# Tuning a minibinder against an ASCH domain protein

The target is an ASCH domain-containing protein from Catellatospora methionotrophica. Its binding site combines an exposed beta strand with a neighboring helix and loop.

Target sequence: MHRMRLRPRWFDLLTTGHKTVEIRLHDERRAAVRLGDSITFSNTDTRQQTVAEVIGLRRFASFAAALDAIPTAAVAGPGADRATAEAELTATYSPADEAHHGVLAITMQVAAQMHPLS

Starting 65-residue binder: MKKFSEKELEELKKDYEEQFGALGLIKNKKVKEKYFVAFKTKNGDEVEIEVKGDKVLSARLLKKR

Modelled complex:
């Protein structure tokens, strides 16, 4: 199955349900992600894990194009500044890699949110 | 290669939007480049649609239910 790491802030946004879209370089590893697959996300600090199901996939030419089509709040939480989110998303990728691979936006559903216990 | 009629493309757009919300730009700016969206339709097919702004330009069947 797929494994991805998230820094604590992004991980917390995922587990609370504010973050429903993850944006990554569409490299060889991301190209293997299919609809219906599970992704195990790990918090880089605490090592806690959460599992999300892939329910949508969008391919874009760039991170900027992805953020033009996707609400910043869905990626980075309520009230998130787009420029700050874009800078954080692109901090580890070169413009050449972005141009070569393109960008994958993964729409996800975290399992805990599908069945609230009453 | 299956060709999708204009009516079928509009049905795919509606199907996507009912599940995931509006295609295209969230604010007043529109995505100017084409992009691709893969999703499972309500009837269980997996499709990929080609999108510009809020319009579906084409589609292809990825997997039949």

Initially, binder Phe36 and Ala38 make backbone hydrogen bonds with target Arg59 and Leu57, while a binder loop lies against target Asp68 through Pro71.

All structures and binding outcomes here are computed predictions, with no affinity measurements behind them. Each trial mutates the binder, starting from the best design so far, and its mutations carry forward only if predicted binding is stronger than that design's.

## Trial 1: Ile26Leu + Glu46Ile

Binder loop residue Ile26 touches target Ala69, Ile70 and Pro71, and Glu46, on the binder's second strand, touches target Leu35. Predicted binding is weaker. The variant cannot be placed reliably, so contacts offer no explanation.

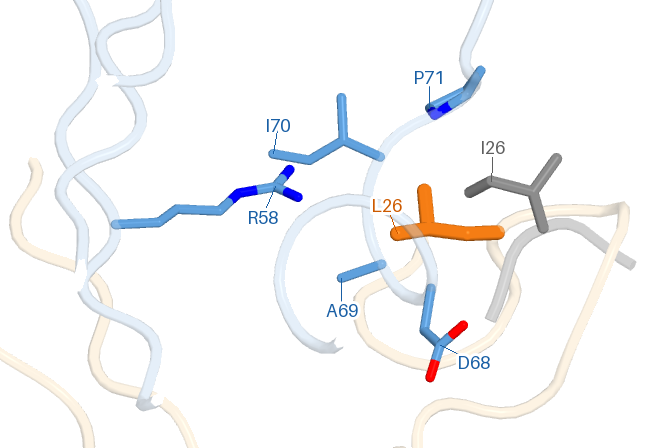
Ile26Leu near target Ala69, Ile70 and Pro71, with the old side chain gray, the new one orange and target residues blue. The close-ups each come from a single predicted structure, whose polar contacts are dashed; a bond that most other predictions lack is treated as absent in the text.

## Trial 2: Phe36Leu + Val56Ala

Phe36, on the binder's first strand, rests against target Arg59, while Val56, on its third, has no consistent target contact. Predicted binding is much stronger, and both mutations stay.

Leu36 preserves the contact and backbone bond. Binder Phe20 gains target Thr107, although binder Glu48 loses its salt bridge to target Arg59. These changes do not readily explain such a large gain.

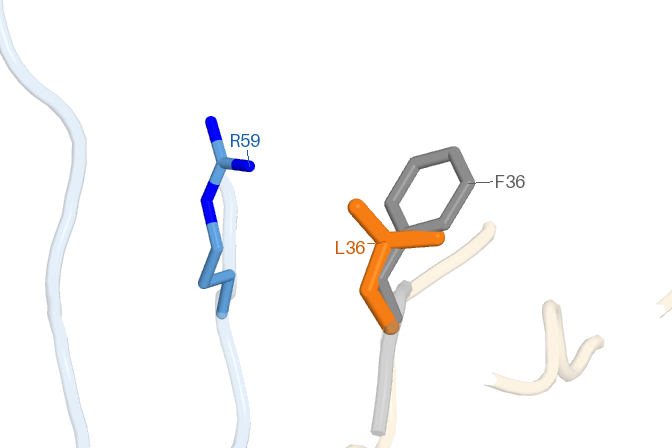
Phe36Leu beside target Arg59.

## Trial 3: Glu33Phe + Leu36Trp

Binder loop residue Glu33 grazes target Ala61, Ser62 and Ala65, and binder Leu36 pairs with target Arg59. The result is much stronger predicted binding, so both mutations carry forward.

In a shifted pose, Phe33 lies against target Phe60, Ala65, Asp68 and Ala69. Trp36 keeps the backbone bond and also reaches target Phe60. The rings probably bury more nonpolar surface, and removing a negative charge near target Asp68 may help.

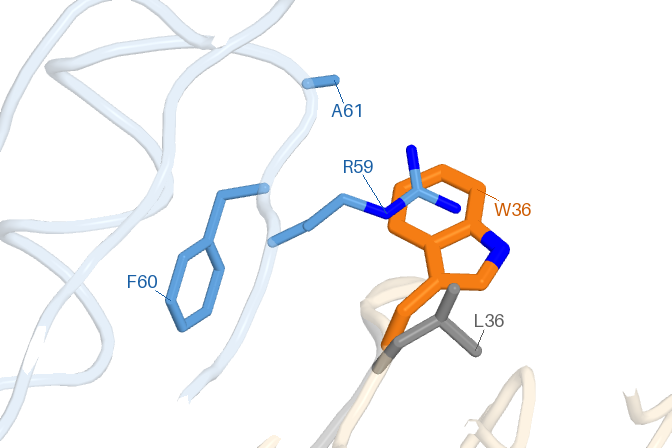
Leu36Trp with target Arg59, Phe60 and Ala61.

## Trial 4: Lys29Leu + Trp36Leu

Binder loop residue Lys29 hydrogen-bonds to the backbone of target Asp68, while binder Trp36 covers target Arg59 and Phe60. Predicted binding comes out weaker.

The binder moves, Leu29 only brushes target Asp68, and Leu36 misses target Phe60. Leucine supplies neither lysine's side-chain hydrogen bond nor tryptophan's reach, and either loss could matter.

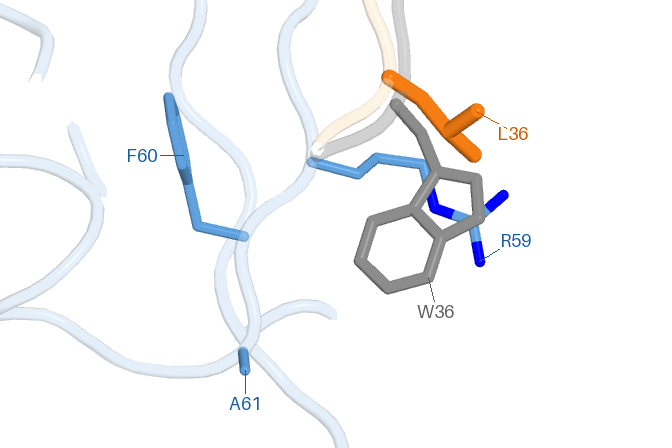
Trp36Leu with target Arg59, Phe60 and Ala61.

## Trial 5: Ala38Ile + Glu46Asp

Ala38, on the binder's first strand, pairs with target Leu57. Binder Glu46 touches target Arg34 and Leu35, hydrogen-bonding to the latter's backbone. This pair makes predicted binding much weaker.

Ile38 keeps the pairing and presses against target Leu35, Leu57 and Arg59, while Asp46 loses the hydrogen bond and target Arg34. The pose shifts, perhaps because a branched side chain crowds the paired strands.

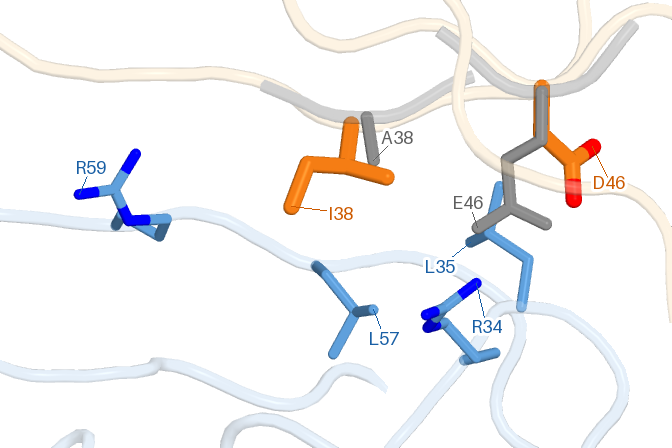
Ala38Ile + Glu46Asp among target Arg34, Leu35, Leu57 and Arg59.

## Trial 6: Ile26Leu + Asn28Pro

In the binder loop, Ile26 contacts target Arg58, Phe60 and Ala69, whereas Asn28 has no lasting target partner. Predicted binding is stronger, making this the best design so far.

Leu26 only skims the target and Pro28 makes no stable contact, but the pose changes. Binder Leu25 gains a backbone hydrogen bond to target Arg58 and contact with target Thr107, and binder Phe20 also meets that arginine. Proline restricts the backbone and may favor a loop shape that positions its neighbors well, though its effect is not isolated.

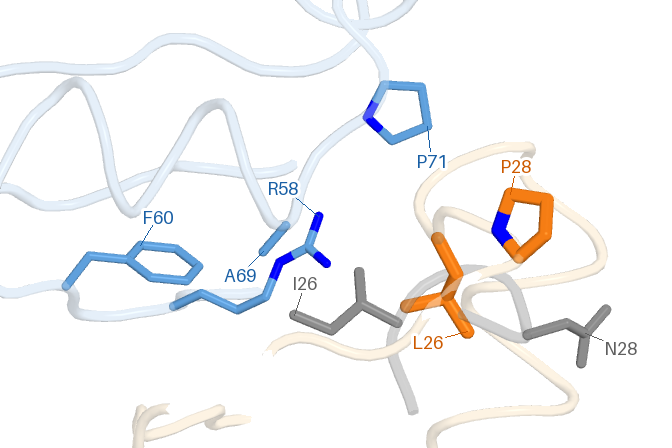
Ile26Leu + Asn28Pro near target Arg58, Phe60, Ala69 and Pro71.

## Trial 7: Leu25Lys + Lys27Pro

Binder Leu25 engages target Arg58 and Thr107. Its loop neighbor Lys27 bonds to the backbone of target Leu67 and lies along target Asp68 through Pro71. Predicted binding becomes much weaker.

Neither new residue holds a target contact, and binder Phe20 leaves target Arg58. The loop has probably lost its anchors.

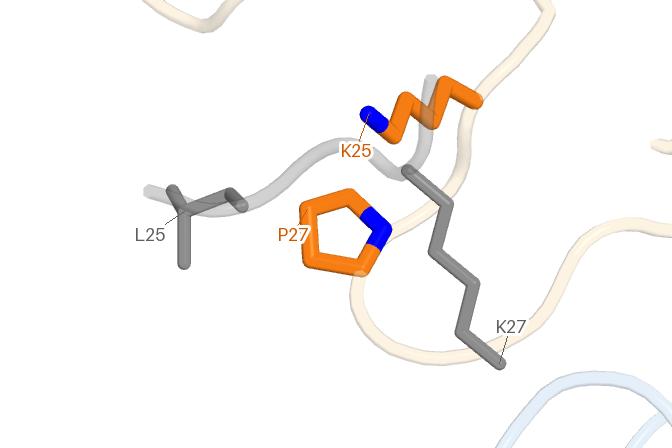
Leu25Lys + Lys27Pro, with the earlier binder superimposed on the new pose.

## Trial 8: Leu26Gln + Lys27Arg

Binder Leu26 grazes target Arg58, Ala69 and Pro71, while binder Lys27 follows target Leu67 through Pro71, near target Arg82. The variant shows weaker predicted binding.

Gln26 remains peripheral. Arg27 keeps lysine's contacts and adds a backbone bond with target Ala69, still beside the like charge of target Arg82. The contacts do not explain the decline.

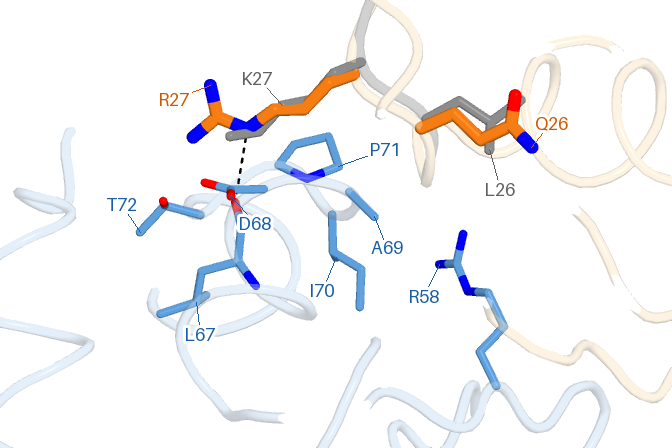
Leu26Gln + Lys27Arg with target Arg58 and Leu67 through Thr72.

## Trial 9: Phe33Glu + Glu48Asn

Binder Phe33 sits against target Phe60, Ala65 and Asp68, and Glu48, on the binder's second strand, again forms a salt bridge with target Arg59. Predicted binding is far weaker.

No dependable pose emerges. Plausibly, placing an acid near target Asp68 while removing both the ring and the salt bridge costs too much.

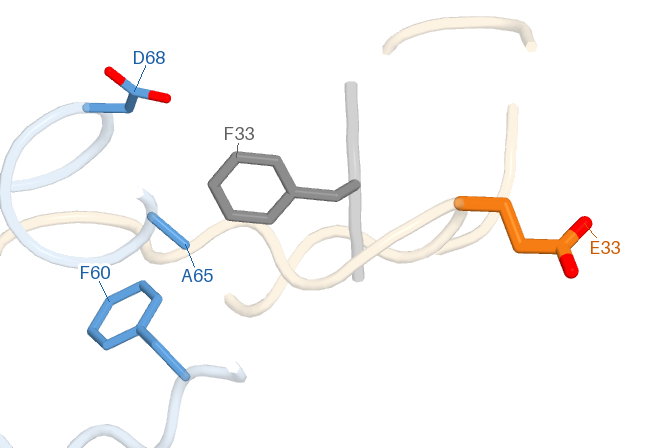
Phe33Glu, overlaid on the earlier design's pose, beside target Phe60, Ala65 and Asp68.

## Trial 10: Leu26Phe + Leu62Met

Binder Leu26 lightly contacts target Arg58, Ala69 and Pro71, and Leu62, on the binder's third strand, brushes target Leu35. Weaker predicted binding follows.

Phe26 gains nothing from its size, Met62 has no regular partner, and binder Lys27 loses target Ala69. The loop may be less well seated.

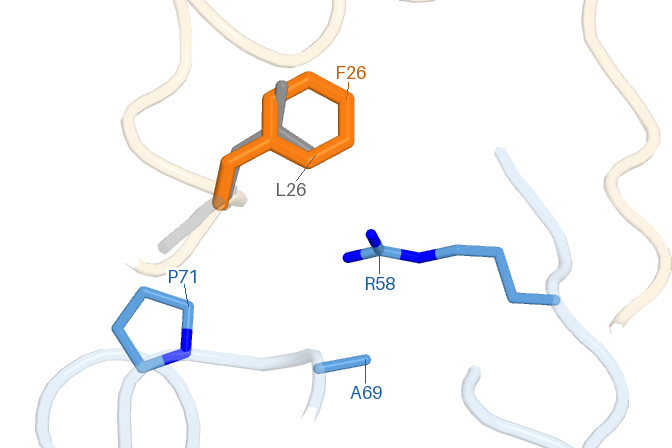
Leu26Phe near target Arg58, Ala69 and Pro71.

## Trial 11: Leu25Tyr + Phe39Ile

Binder Leu25 meets target Arg58 and Thr107, while Phe39, on the binder's first strand, skims target Leu35 and Ile55. Predicted binding turns much weaker.

Tyr25 touches the same partners without the backbone hydrogen bond, and Ile39 grazes only target Leu35. The pose shifts and binder Lys27 loses target Leu67, Asp68 and Ala69, suggesting that the larger ring displaces the loop.

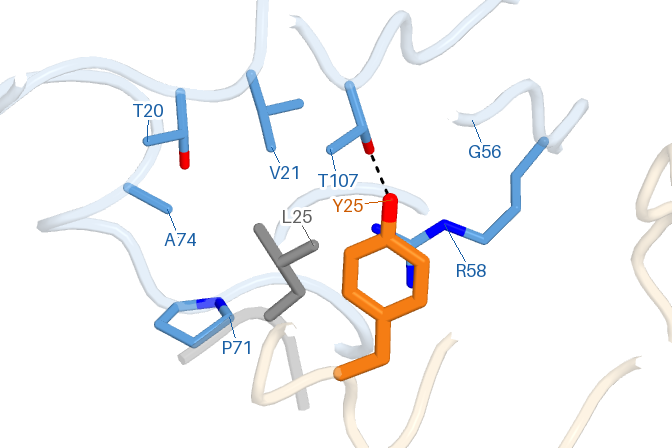
Leu25Tyr amid target residues including Val21, Arg58 and Thr107.

## Trial 12: Tyr16Gln + Lys27Glu

Binder helix residue Tyr16 hydrogen-bonds to target Arg58, and binder Lys27 to target Leu67, near target Arg82. Here predicted binding is much weaker.

Gln16 loses contact. Glu27 stays along target Ala69 through Pro71, adding a backbone bond, but gives up target Leu67 and Asp68. The lost interactions apparently outweigh any relief of charge repulsion.

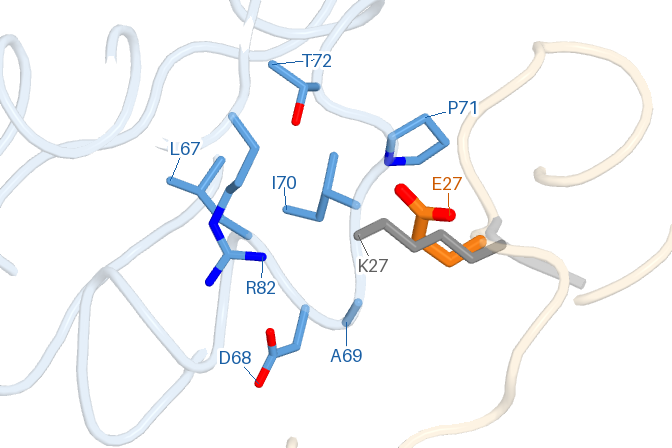
Lys27Glu with target Leu67 through Thr72 and Arg82.

## Trial 13: Leu26Lys + Glu46Asp

Binder Leu26 sits loosely by target Arg58, Ala69 and Pro71, and binder Glu46 touches target Leu35. Together the mutations give weaker predicted binding. Both replacements keep the same partners, leaving the cause unclear.

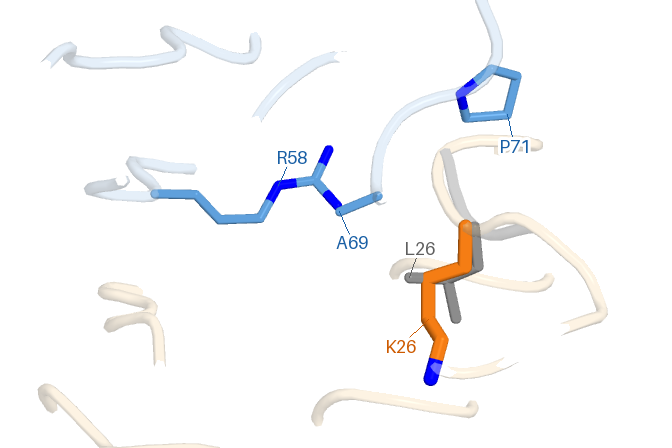
Leu26Lys near target Arg58, Ala69 and Pro71.

## Trial 14: Phe20Ile + Leu23Tyr

On the binder helix, Phe20 leans on target Arg58 and Leu23 grazes target Ile55. Predicted binding ends up much weaker.

Ile20 disengages while Tyr23 settles against target Ile55. Binder Leu25 and Lys27 lose their hydrogen bonds as the pose moves, so altered helix packing may disturb the loop.

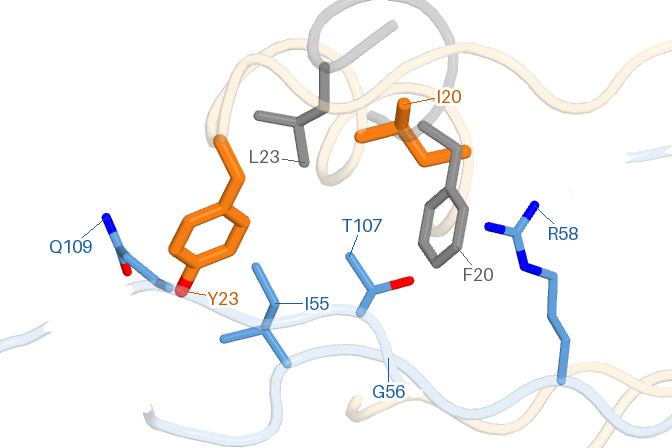
Phe20Ile + Leu23Tyr near target Ile55, Arg58 and Thr107.

## Trial 15: Leu23Val + Val37Lys

Binder Leu23 just reaches target Ile55, and Val37, on the binder's first strand, contacts target Arg58. The outcome is much weaker predicted binding.

Val23 loses contact, and Lys37 lies against target Arg58. Repulsion may unsettle that arginine, which loses its contact with binder Phe20 and its bond to binder Leu25.

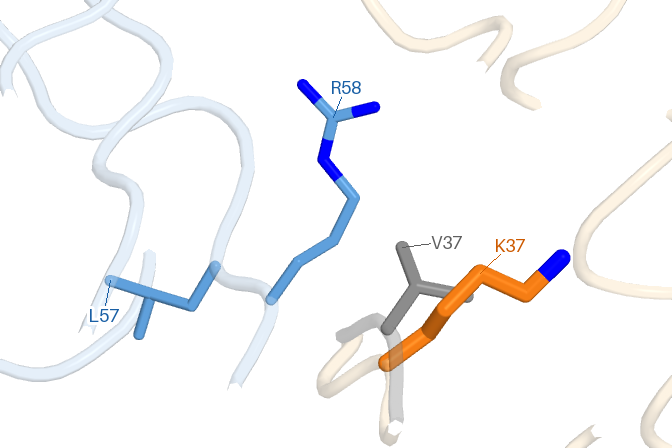
Val37Lys beside target Leu57 and Arg58.

## Trial 16: Leu23Phe + Tyr35Trp

Binder Leu23 skims target Ile55, while Tyr35, on the binder's first strand, rests on target Arg58 and Phe60. Predicted binding is far weaker.

Phe23 finds no steady partner and Trp35 retains tyrosine's, but binder Phe20 and Leu25 lose their hold on target Arg58. Added bulk may disrupt the fit around it.

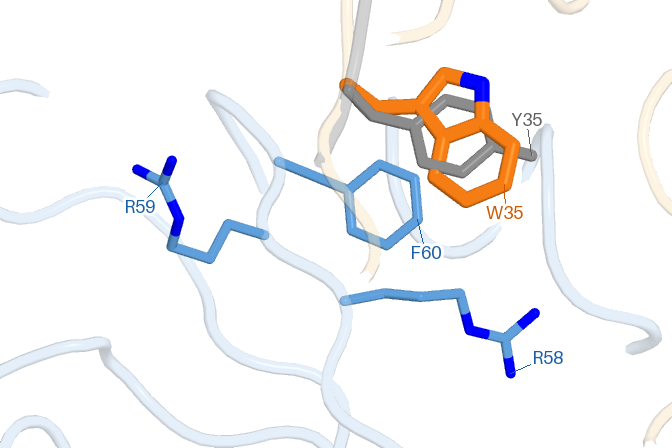
Tyr35Trp with target Arg58, Arg59 and Phe60.

## Trial 17: Tyr35Trp + Ala38Leu

Binder Tyr35 contacts target Arg58 and Phe60, and binder Ala38 touches target Leu35 while pairing with target Leu57. These changes leave predicted binding much weaker.

Those contacts persist, and Leu38 adds packing against target Leu57. No lost interaction explains the result, though crowding at position 38 would also fit trial 5.

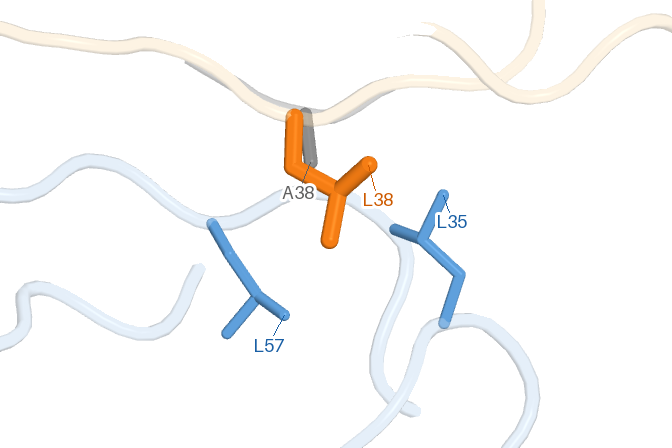
Ala38Leu beside target Leu35 and Leu57.

## Trial 18: Tyr35Arg + Glu46Lys

Binder Tyr35 spans target Arg58 and Phe60, and binder Glu46 meets target Leu35. Predicted binding comes out much weaker.

Binder Arg35 retains only target Phe60, while Lys46 adds a hydrogen bond to the backbone of target Leu35. Extra positive charge probably suits this arginine-rich surface poorly.

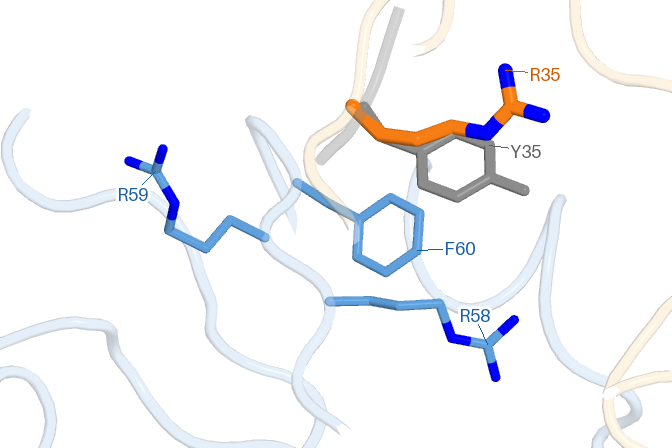
Tyr35Arg with target Arg58, Arg59 and Phe60.

## Trial 19: Val37Leu + Glu46Phe

Binder Val37 touches target Arg58, and binder Glu46 touches target Leu35. Much weaker predicted binding results. The partners are unchanged, so contacts give no explanation, though added bulk or lost negative charge could contribute.

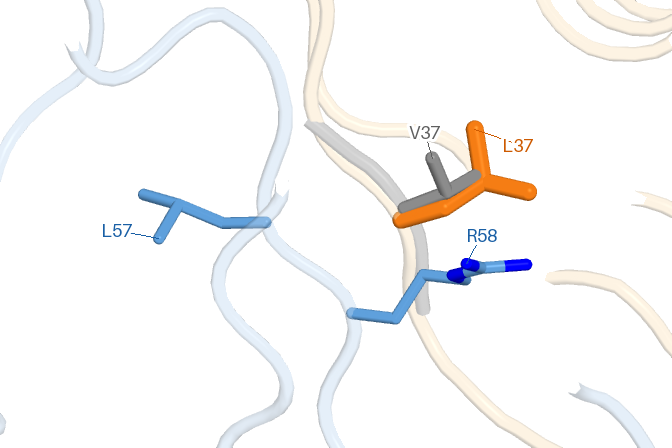
Val37Leu beside target Leu57 and Arg58.

## What this target wants from a binder

The best design overall comes from trial 6. It carries Ile26Leu + Asn28Pro + Glu33Phe + Phe36Trp + Val56Ala, and its predicted binding is much stronger than the starting design's, with a confidently modelled interface.

Final sequence: MKKFSEKELEELKKDYEEQFGALGLLKPKKVKFKYWVAFKTKNGDEVEIEVKGDKALSARLLKKR

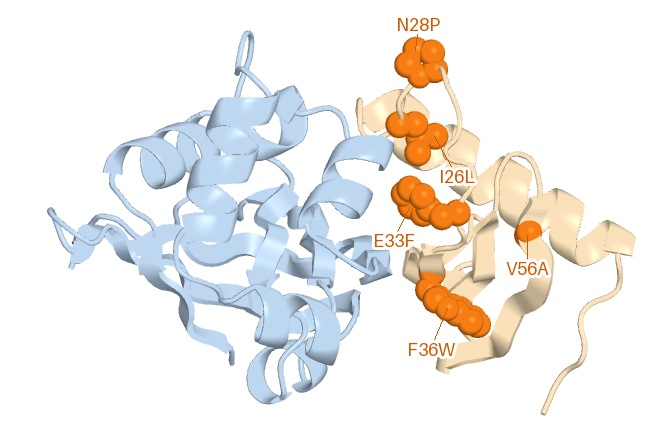
The final complex, with the target pale blue, the binder pale orange and side chains that differ from the start as orange spheres.

Because mutations came in pairs, preferences at single positions are inferences. The predictions favor a binder strand that pairs through positions 36 and 38 with target Arg59 and Leu57, with a large aromatic at 36 and small side chains at 37 and 38. Binder Phe33 and Tyr35 cover target Phe60, while binder Tyr16, Phe20 and Leu25 surround target Arg58.

They also favor a binder loop with Leu26 and Pro28 that lays Lys27 along target Leu67 through Pro71, and glutamates at binder positions 46 and 48, by target Leu35 and Arg59. They argue against adding positive charge near the target's arginines, replacing binder Leu23, or enlarging binder positions 25, 35, 37 and 38, even when the larger side chain touches more of the target.